Substitutions in a nanobody against an Anopheles AGAP010775-PA-like protein

Target, the AGAP010775-PA-like protein: MISVYCEQSAYGGGWIVFQHRFNGEEDFYRNWVDYRDGFGSLDGEFWLGLENLHQLTSSRKHELMIVVIDTRGNYGYAHYDHFVIDDESENFKLKIVGRYEGTARDTLKQRLGDKFTTKDEDNDGWIYGNCAVSWKGAWWYDSCGSSDLNGPYAKSRKQSIAMTWDNFSGRSLTYTRMMIRHVD

Starting nanobody, numbered sequentially along the chain: QVQLQESGGGLVQPGGSLRLSCAASGDISGMAAMGWYRQAPGHQRELVAVKFDDRATLYTESVKGRFTISRDNARKMVYLQMNSLKPEDTAVYYCNAREIIVRRGKVDYYDYWGQGTQVTVSS

This is the structural model for those sequences.
């Protein structure tokens, strides 16, 4: 039994939020155990946990909604009509990433089949290093890819390593929300 | 279709305060974002403040610490409290609401704008 943050009104309601970033107060440069089990506070910034995400997405069909907002207030979304990750024995691999619709470019479909990597658990496709260490985040990296919503929260326009969703606006992100909803 | 109407603009001296109000014709609880934009003569419309949810607010740098956005869903109102006003804050201020609805795998996107209210800060 887990406590979850639900979006009951916007986006048609019925969403379970599994990642939320809006002020940079929570440290997202975390180890495997933290990403597996979850961290942060449901009243603030948080990550629900890959084990919980696996249980939810594998038990029933879920759709995925990702919202990003840059420092100018430009709003982008990426919707996938089916989303499943594997269990820990498969390193929470992206098993299903469905049909894309959105304004924030489709960067996640390119990661289909990629495993989750943290700074202490290197499962990426990069033979020369660990993408999570290089980009100070945690994601379904290849070598390393163009999206990482668990990267550092940008404190200035000069910061070169930050949360990113490739080619959305060319500006730093100030808000991210990742959420799933079961499909009836 | 939601209609938005701003009020509370006017003439004020530097250092003064104004409170802008935005009245919505319908329920705003489902809006993905609500905010304020402004446009000075000869300039593009720019973000002032936007509230994305109950935890997340973005302010443009020039107004941080001086302006505060708030949202009252029960009264269908969005407010902008503007303190320590400067001549460069002179502009028409617009209320904005953004609605995103996901139903049966289809995403519908709606963007609502008010008519604007003039704020003039005389030097």
């Amino acid at each position: 039994m887990i406590s979850v943050y639900c979006e009951q009104s916007a986006y048609g309601g019925g969403w379970i939020v599994f990642q939320h970033r809006f002020n940079g107060e929570e440290d997202f440069y975390r180890n495997w155990v933290d990403y597996r089990d979850g961290f942060g506070s449901l009243d603030g910034e948080f990550w629900l946990g890959l084990e919980n995400l696996h249980q939810l997405t594998s038990s029933r069909k879920h759709e995925l909604m990702i919202v990003v907002i840059d420092t100018r207030g430009n709003y982008g979304y990426a919707h996938y009509d089916h989303f499943v990750i594997d269990d820990e024995s498969e390193n929470f691999k992206l098993k299903i990433v469905g049909r894309y619709e959105g304004t924030a470019r489709d960067t996640l479909k390119q990661r289909l089949g990629d495993k989750f990597t943290t700074k202490d658990e290197d499962n990426d496709g990069w033979i020369y290093g660990n993408c999570a260490v290089s980009w100070k985040g945690a994601w379904w990296y290849d070598s390393c890819g163009s999206s990482d919503l668990n990267g550092p929260y940008a404190k200035s326009r000069k910061q070169s390593i930050a949360m990113t969703w490739d080619n959305f606006s060319g500006r730093s992100l100030t808000y991210t929300r990742m959420m799933i909803r079961h499909v009836d | 279709q939601v209609q938005l109407q701003e009020s509370g603009g006017g003439l004020v001296q530097p250092g003064g305060s104004l409170r802008l109000s935005c009245a919505a014709s319908g329920d705003i609880s489902g809006m993905a974002a609500m905010g304020w934009y402004r446009q000075a003569p000869g300039h593009q419309r720019e973000l002032v403040a936007v509230k994305f949810d109950d935890r997340a607010t973005l302010y443009t740098e020039s107004v941080k610490g001086r302006f505060t956005i708030s949202r009252d869903n029960a009264r269908k109102m969005v407010y902008l409290q503007m303190n320590s006003l400067k001549p460069e804050d002179t502009a028409v201020y617009y209320c904005n609401a953004r609605e995103i609805i996901v139903r049966r795998g289809k995403v519908d996107y709606y963007d609502y704008w008010g008519q604007g209210t003039q704020v003039t800060v005389s030097s």

Every structure and every judgement about binding here came from computation, not experiment.

The first variant combined L58N, I101K, G105N and K106Y, and was predicted to impair binding severely. Leu58 in CDR2 had rested against target Thr71 and Thr174, whereas asparagine only skimmed that surface. The three CDR3 positions made marginal contacts before and after. Losing the leucine's hydrophobic contact was a plausible cause, though it was not isolated.

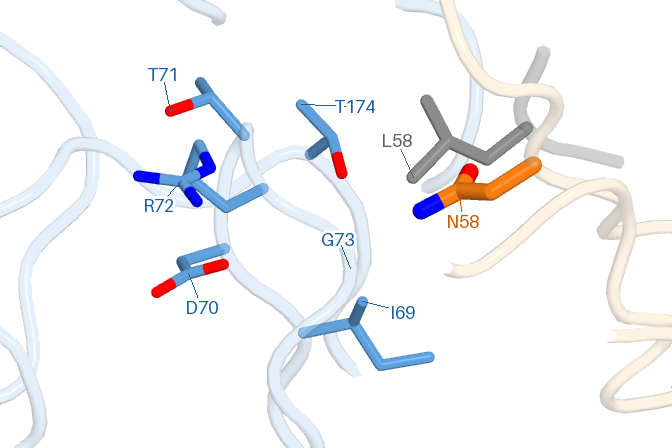
L58N near target Thr71 and Thr174, with the old side chain gray, the new one orange and target residues blue. Dashes in these pictures mark polar contacts in a single prediction; the text follows the consensus of the predictions, so the two can differ.

S29T, F52W, R55G and R98K together were predicted to be very harmful, and no reliable complex emerged. Binder Phe52 had lain against target Ile69 and Tyr175, Arg55 had reached Tyr5, Phe22 and the Leu42 to Gly44 loop, and Arg98 had leaned on Tyr75. Tryptophan may have crowded its site, while glycine left no side chain to cover the target's aromatic rings.

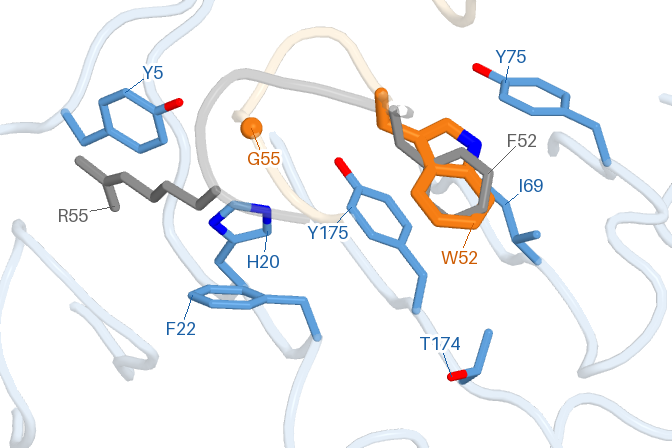
R55G and F52W laid onto the earlier pose, near target Tyr5, Phe22, Ile69 and Tyr175.

D53I, in CDR2, was predicted to improve binding. Asp53 had hydrogen bonded to target His20 and Tyr175 and formed a salt bridge with Arg177; isoleucine instead settled against Ser9 and Ala10. Those polar partners were now held by the neighbouring binder Asp54, which probably made the exchange affordable. Binder Arg55 lost several contacts, but framework Tyr37 and Leu47 gained a hold on target Gly73. This became the parent sequence.

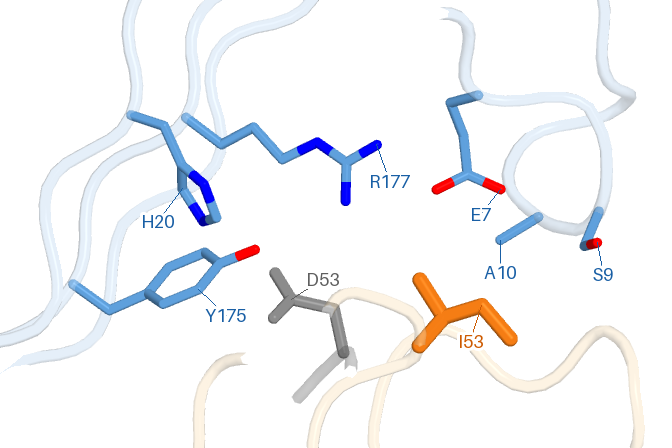
D53I among target Ser9, Ala10, His20, Tyr175 and Arg177.

Combining I53Y, D54K, R103Q and K106H was predicted to impair binding greatly, leaving the nanobody without a dependable placement. Lysine put a positive charge where Asp54 had paired with target Arg177, and tyrosine added bulk beside Ser9 and Ala10. These seemed likelier causes than the CDR3 substitutions, at positions that had hardly reached the target.

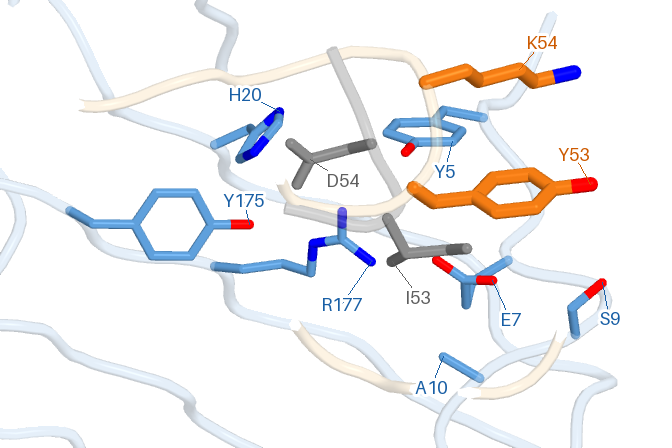
D54K and I53Y near target Ser9, Ala10, His20, Tyr175 and Arg177.

The set I53D, D54G, L58T and Y109E was predicted to be harmful. The restored Asp53 bridged to target Arg177 but also sat near the like charge of Glu7, and Gly54 kept none of Asp54's bonds. Thr58 had little of leucine's contact with target Thr174. In CDR3, Glu109 hydrogen bonded to target Tyr77 but gave up Tyr75. With binder Tyr37 also releasing target Gly73, the cost could not be assigned to one substitution.

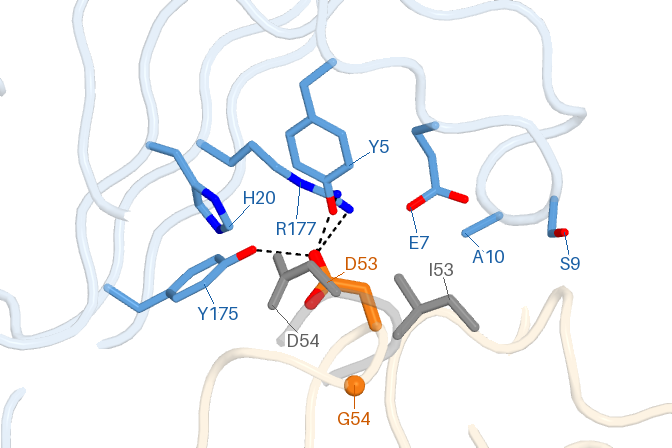
I53D and D54G near target Glu7, His20, Tyr175 and Arg177.

For D54G, R55I, L58T and Y109E, the prediction was a large impairment of binding, with no trustworthy arrangement of the two proteins. Arg55's hydrogen bond to the backbone of target Asp43 was forfeited. Unlike the previous variant, this one also had no acid at either 53 or 54 to meet target Arg177, which may explain why it fared so poorly.

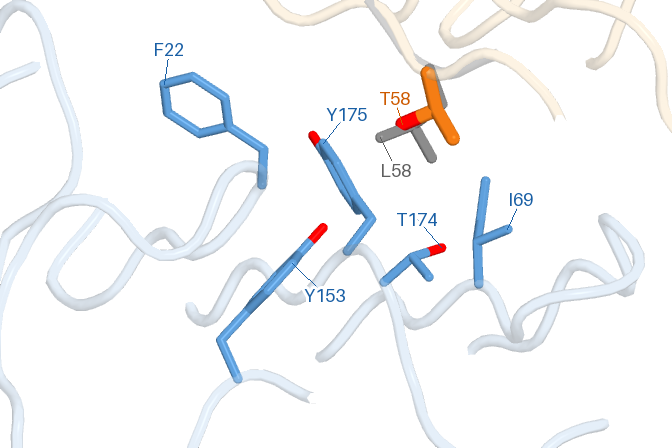
L58T laid onto the earlier pose, near target Phe22, Thr174 and Tyr175.

A variant carrying D54P, I101L, R103K and Y109F was predicted to be very harmful and could not be placed with confidence. The CDR3 substitutions were chemically conservative. Proline, however, removed the carboxylate serving target His20, Tyr175 and Arg177 and would have constrained the CDR2 backbone, making it the main suspect.

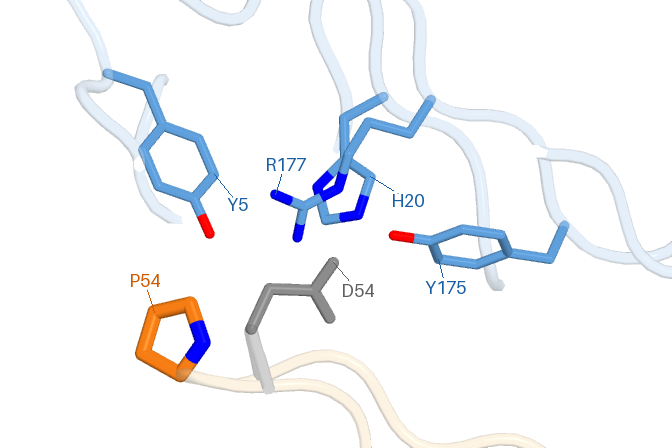
D54P beside target Tyr5, His20, Tyr175 and Arg177.

G30F, D54N, L58A and V107P were together predicted to impair binding badly. The nanobody adopted a different pose, with Asn54 against target Trp135 and Thr164, Ala58 against Trp126 and Pro107 against Gln110. Neutralizing Asp54, shortening Leu58 and altering the CDR3 backbone could each have weakened the original site, so the new contacts were probably a symptom of its loss.

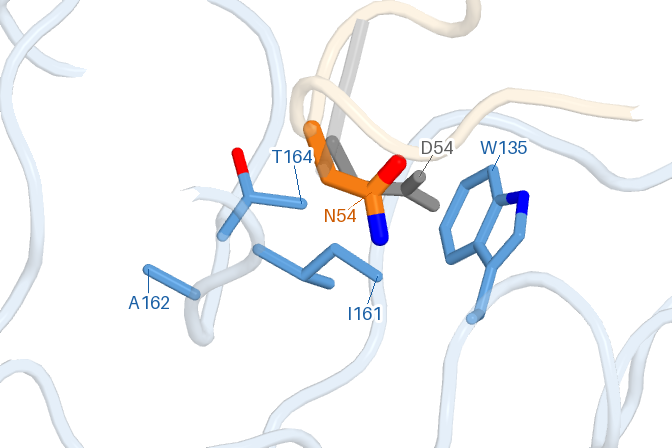
D54N near target Trp135 and Thr164, with the old binder laid onto the new pose.

V107P by itself was predicted to be very harmful. Proline retained valine's contacts with target Tyr77, His79 and Glu101, but the backbone hydrogen bond to Glu101 disappeared. Proline has no amide hydrogen to donate and restricts the chain's shape, so this stretch of CDR3 appeared to depend on its backbone as well as its side chain.

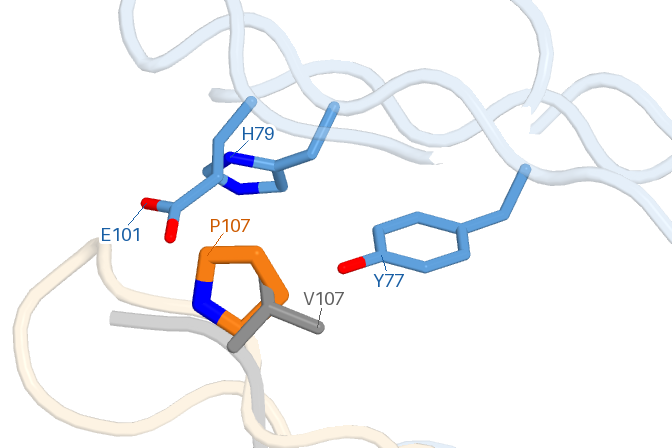
V107P against target Tyr77, His79 and Glu101.

The combination of I53D, R55I, G105L and Y109E was predicted to be helpful. Asp53 took the salt bridge to target Arg177 and hydrogen bonded to Tyr5, while binder Asp54 let go of His20 and Tyr175. Ile55 traded arginine's backbone bond to target Asp43 for close contact with Phe22 and Asp43, a reasonable fit for a hydrophobic side chain beside an aromatic ring. Leu105 reached target Glu63 and Asp81, Glu109 stayed against Tyr77, and framework Gln44 gained a hydrogen bond to target Arg72. No substitution could take sole credit, and all four entered the parent sequence.

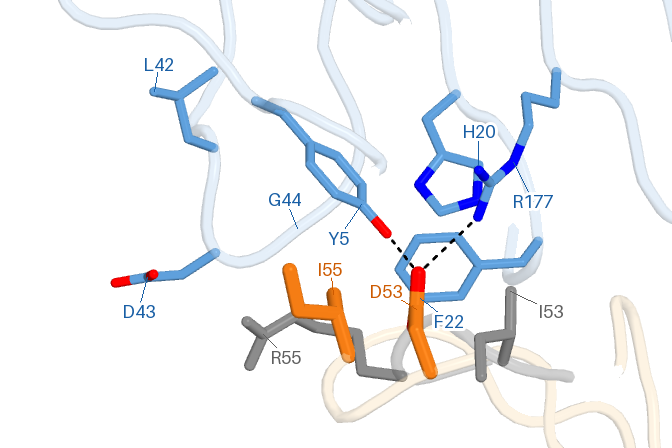
I53D and R55I near target Tyr5, Phe22, Asp43 and Arg177.

D53E, T57V, L58F and V102L produced a large predicted impairment of binding, and the pose shifted. Glu53 kept the bridge to target Arg177, and Val57 made no lasting contact. Phe58 left target Phe22, Thr174 and Tyr175 for Arg72 and Gly73, while Leu102 lost valine's backbone bond to target Arg181. Framework contacts with target Arg72 and Gly73 also broke, suggesting that the larger side chains had pushed the nanobody out of position.

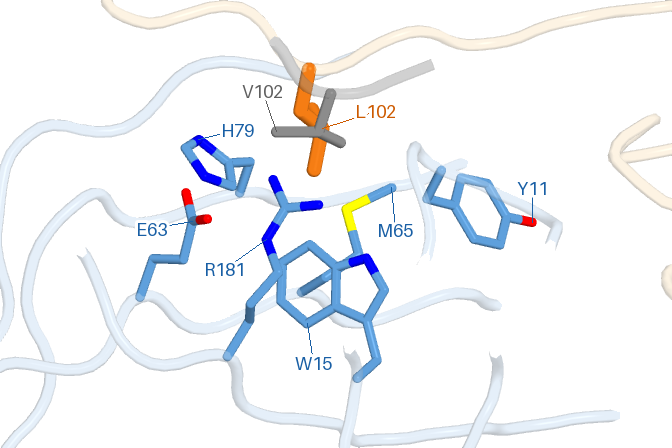
V102L among target Tyr11, Trp15, His79 and Arg181.

Pairing A33S with L58F was predicted to be harmful. Residue 33 in CDR1 only grazed target Tyr75 in either form. Phe58 kept target Thr174 but lost Phe22 and Tyr175, so the rigid ring seemed to suit this patch less well than leucine, even though binder Asp53 and Ala56 gained contacts with Tyr175.

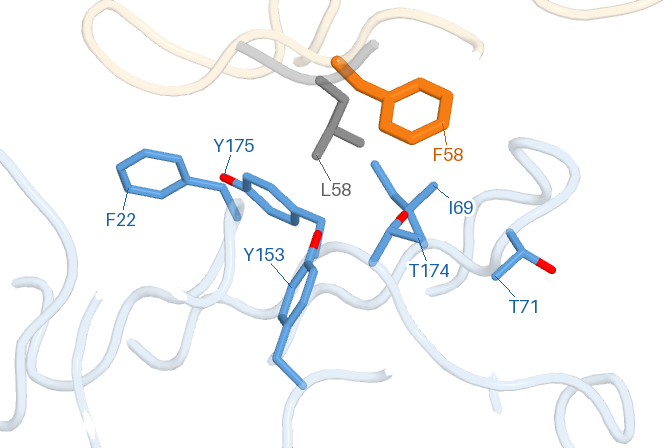
L58F near target Phe22, Thr174 and Tyr175.

G30S with F52V was predicted to improve binding. Ser30 in CDR1 stayed at the fringe, near target Ser9 and Ala10. Val52 preserved phenylalanine's contacts with target Ile69 and Tyr175, binder Asp53 switched from target Tyr5 to His20 and Tyr175, and Ala56 closed against Tyr175. The smaller residue may have let CDR2 seat better, although similar neighbouring contacts had appeared in the previous variant without benefit. Both substitutions were carried into the parent sequence.

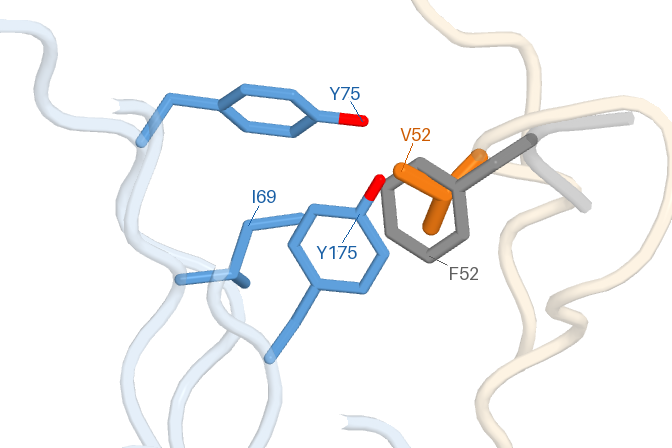
F52V beside target Ile69, Tyr75 and Tyr175.

D54G and L58I together were predicted to impair binding. By now Asp54 only brushed target Tyr5, as did the glycine. Isoleucine at 58 lay against target Phe22 and Thr174, whereas leucine had met Ile69 and Tyr175. Either the altered branching or a more flexible CDR2 could have been responsible.

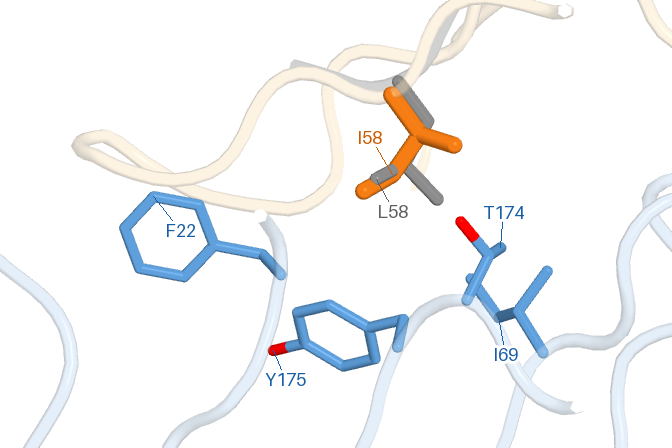
L58I among target Phe22, Ile69, Thr174 and Tyr175.

K106R was predicted to be harmless, though it brought no gain and was not retained. Both side chains at this CDR3 position were positively charged, and neither did more than graze target Glu101.

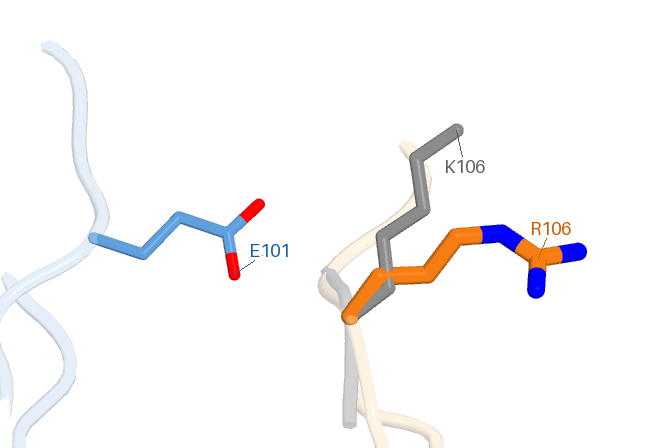
K106R near target Glu101.

A33S alone was predicted to leave binding essentially unchanged, and the parent sequence stood. Serine, like alanine, made only a glancing contact with target Tyr75. This pointed to L58F as the costly member of the earlier pair, although the parent sequence had since changed.

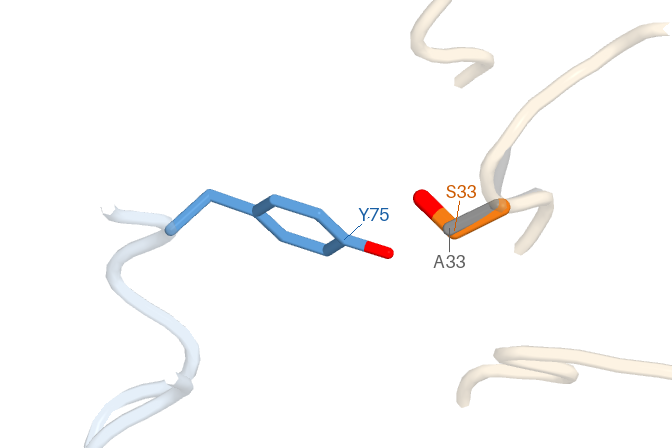
A33S near target Tyr75.

D53Y was predicted to be very harmful, and no credible complex was obtained. It removed the aspartate that hydrogen bonded to target His20 and Tyr175. Since isoleucine had been favorable here in an earlier background, loss of the acid was probably not the whole explanation. The bulky ring may have prevented the rearrangement that had let binder Asp54 step in.

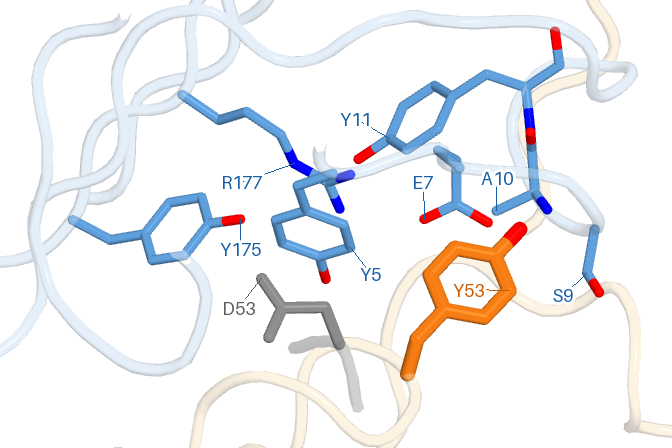
D53Y laid onto the earlier pose, near target Tyr5, Tyr11, Tyr175 and Arg177.

A32W, in CDR1, was predicted to impair binding. Alanine had touched target Tyr11, and tryptophan extended to Val67, Ile69 and Tyr75 as well. Binder Tyr37 also gained a hydrogen bond to target Tyr75. These added contacts did not explain the decline, though strain from accommodating the large ring was a possibility.

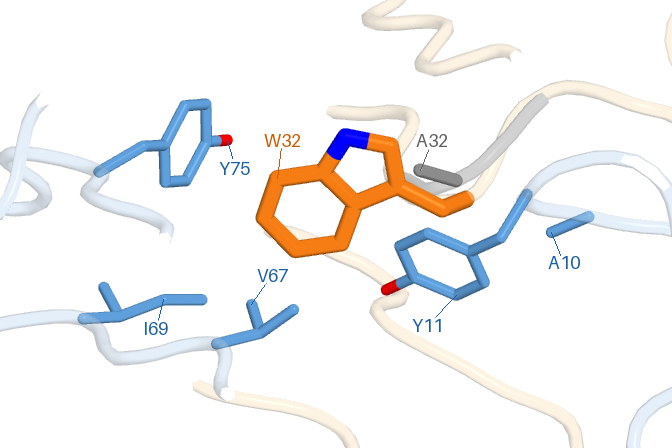
A32W among target Tyr11, Val67, Ile69 and Tyr75.

The best design overall carried G30S, F52V, R55I, G105L and Y109E, with Asp53 restored. It had a confidently modelled interface and was predicted to bind far better than the starting nanobody.

Its sequence: QVQLQESGGGLVQPGGSLRLSCAASGDISSMAAMGWYRQAPGHQRELVAVKVDDIATLYTESVKGRFTISRDNARKMVYLQMNSLKPEDTAVYYCNAREIIVRRLKVDEYDYWGQGTQVTVSS

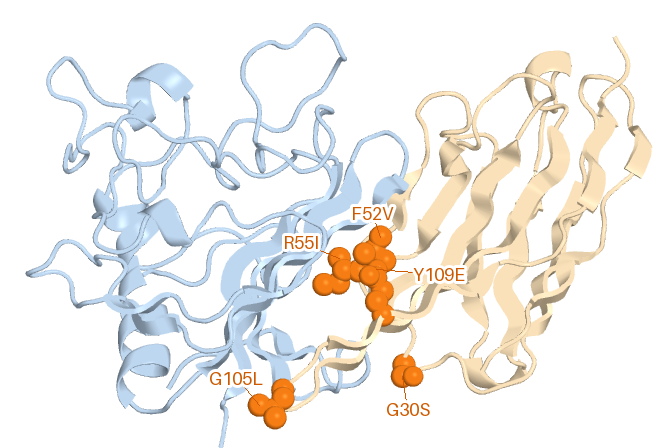
The whole final complex, with the target pale blue, the binder pale orange and side chains that differ from the start as orange spheres.

For this target, the predictions favored a CDR2 that presented an aspartate, from position 53 or 54, to target His20, Tyr175 and nearby Arg177. Around it they favored modest hydrophobic side chains: Val52 and Leu58 against target Ile69 and Tyr175, and Ile55 and Ala56 against Phe22. Every variant that replaced Leu58 fared worse, although that position was never changed alone.

In CDR3, the favored arrangement combined aliphatic side chains with backbone hydrogen bonds: binder Ile100 to target Tyr11, Val102 to Arg181, Leu105 to Arg99 and Val107 to Glu101. The valines also covered the target's Trp15, Tyr77 and His79. Binder Arg98 and Glu109 lay against target Tyr75 and Tyr77, and framework Tyr37 and Leu47 supported the interface around target Arg72 and Gly73.

Conservative changes at binder positions 33 and 106 made little difference. The predictions argued against proline at 107, large aromatic residues at 32, 53 and probably 58, and leaving both 53 and 54 without an acid.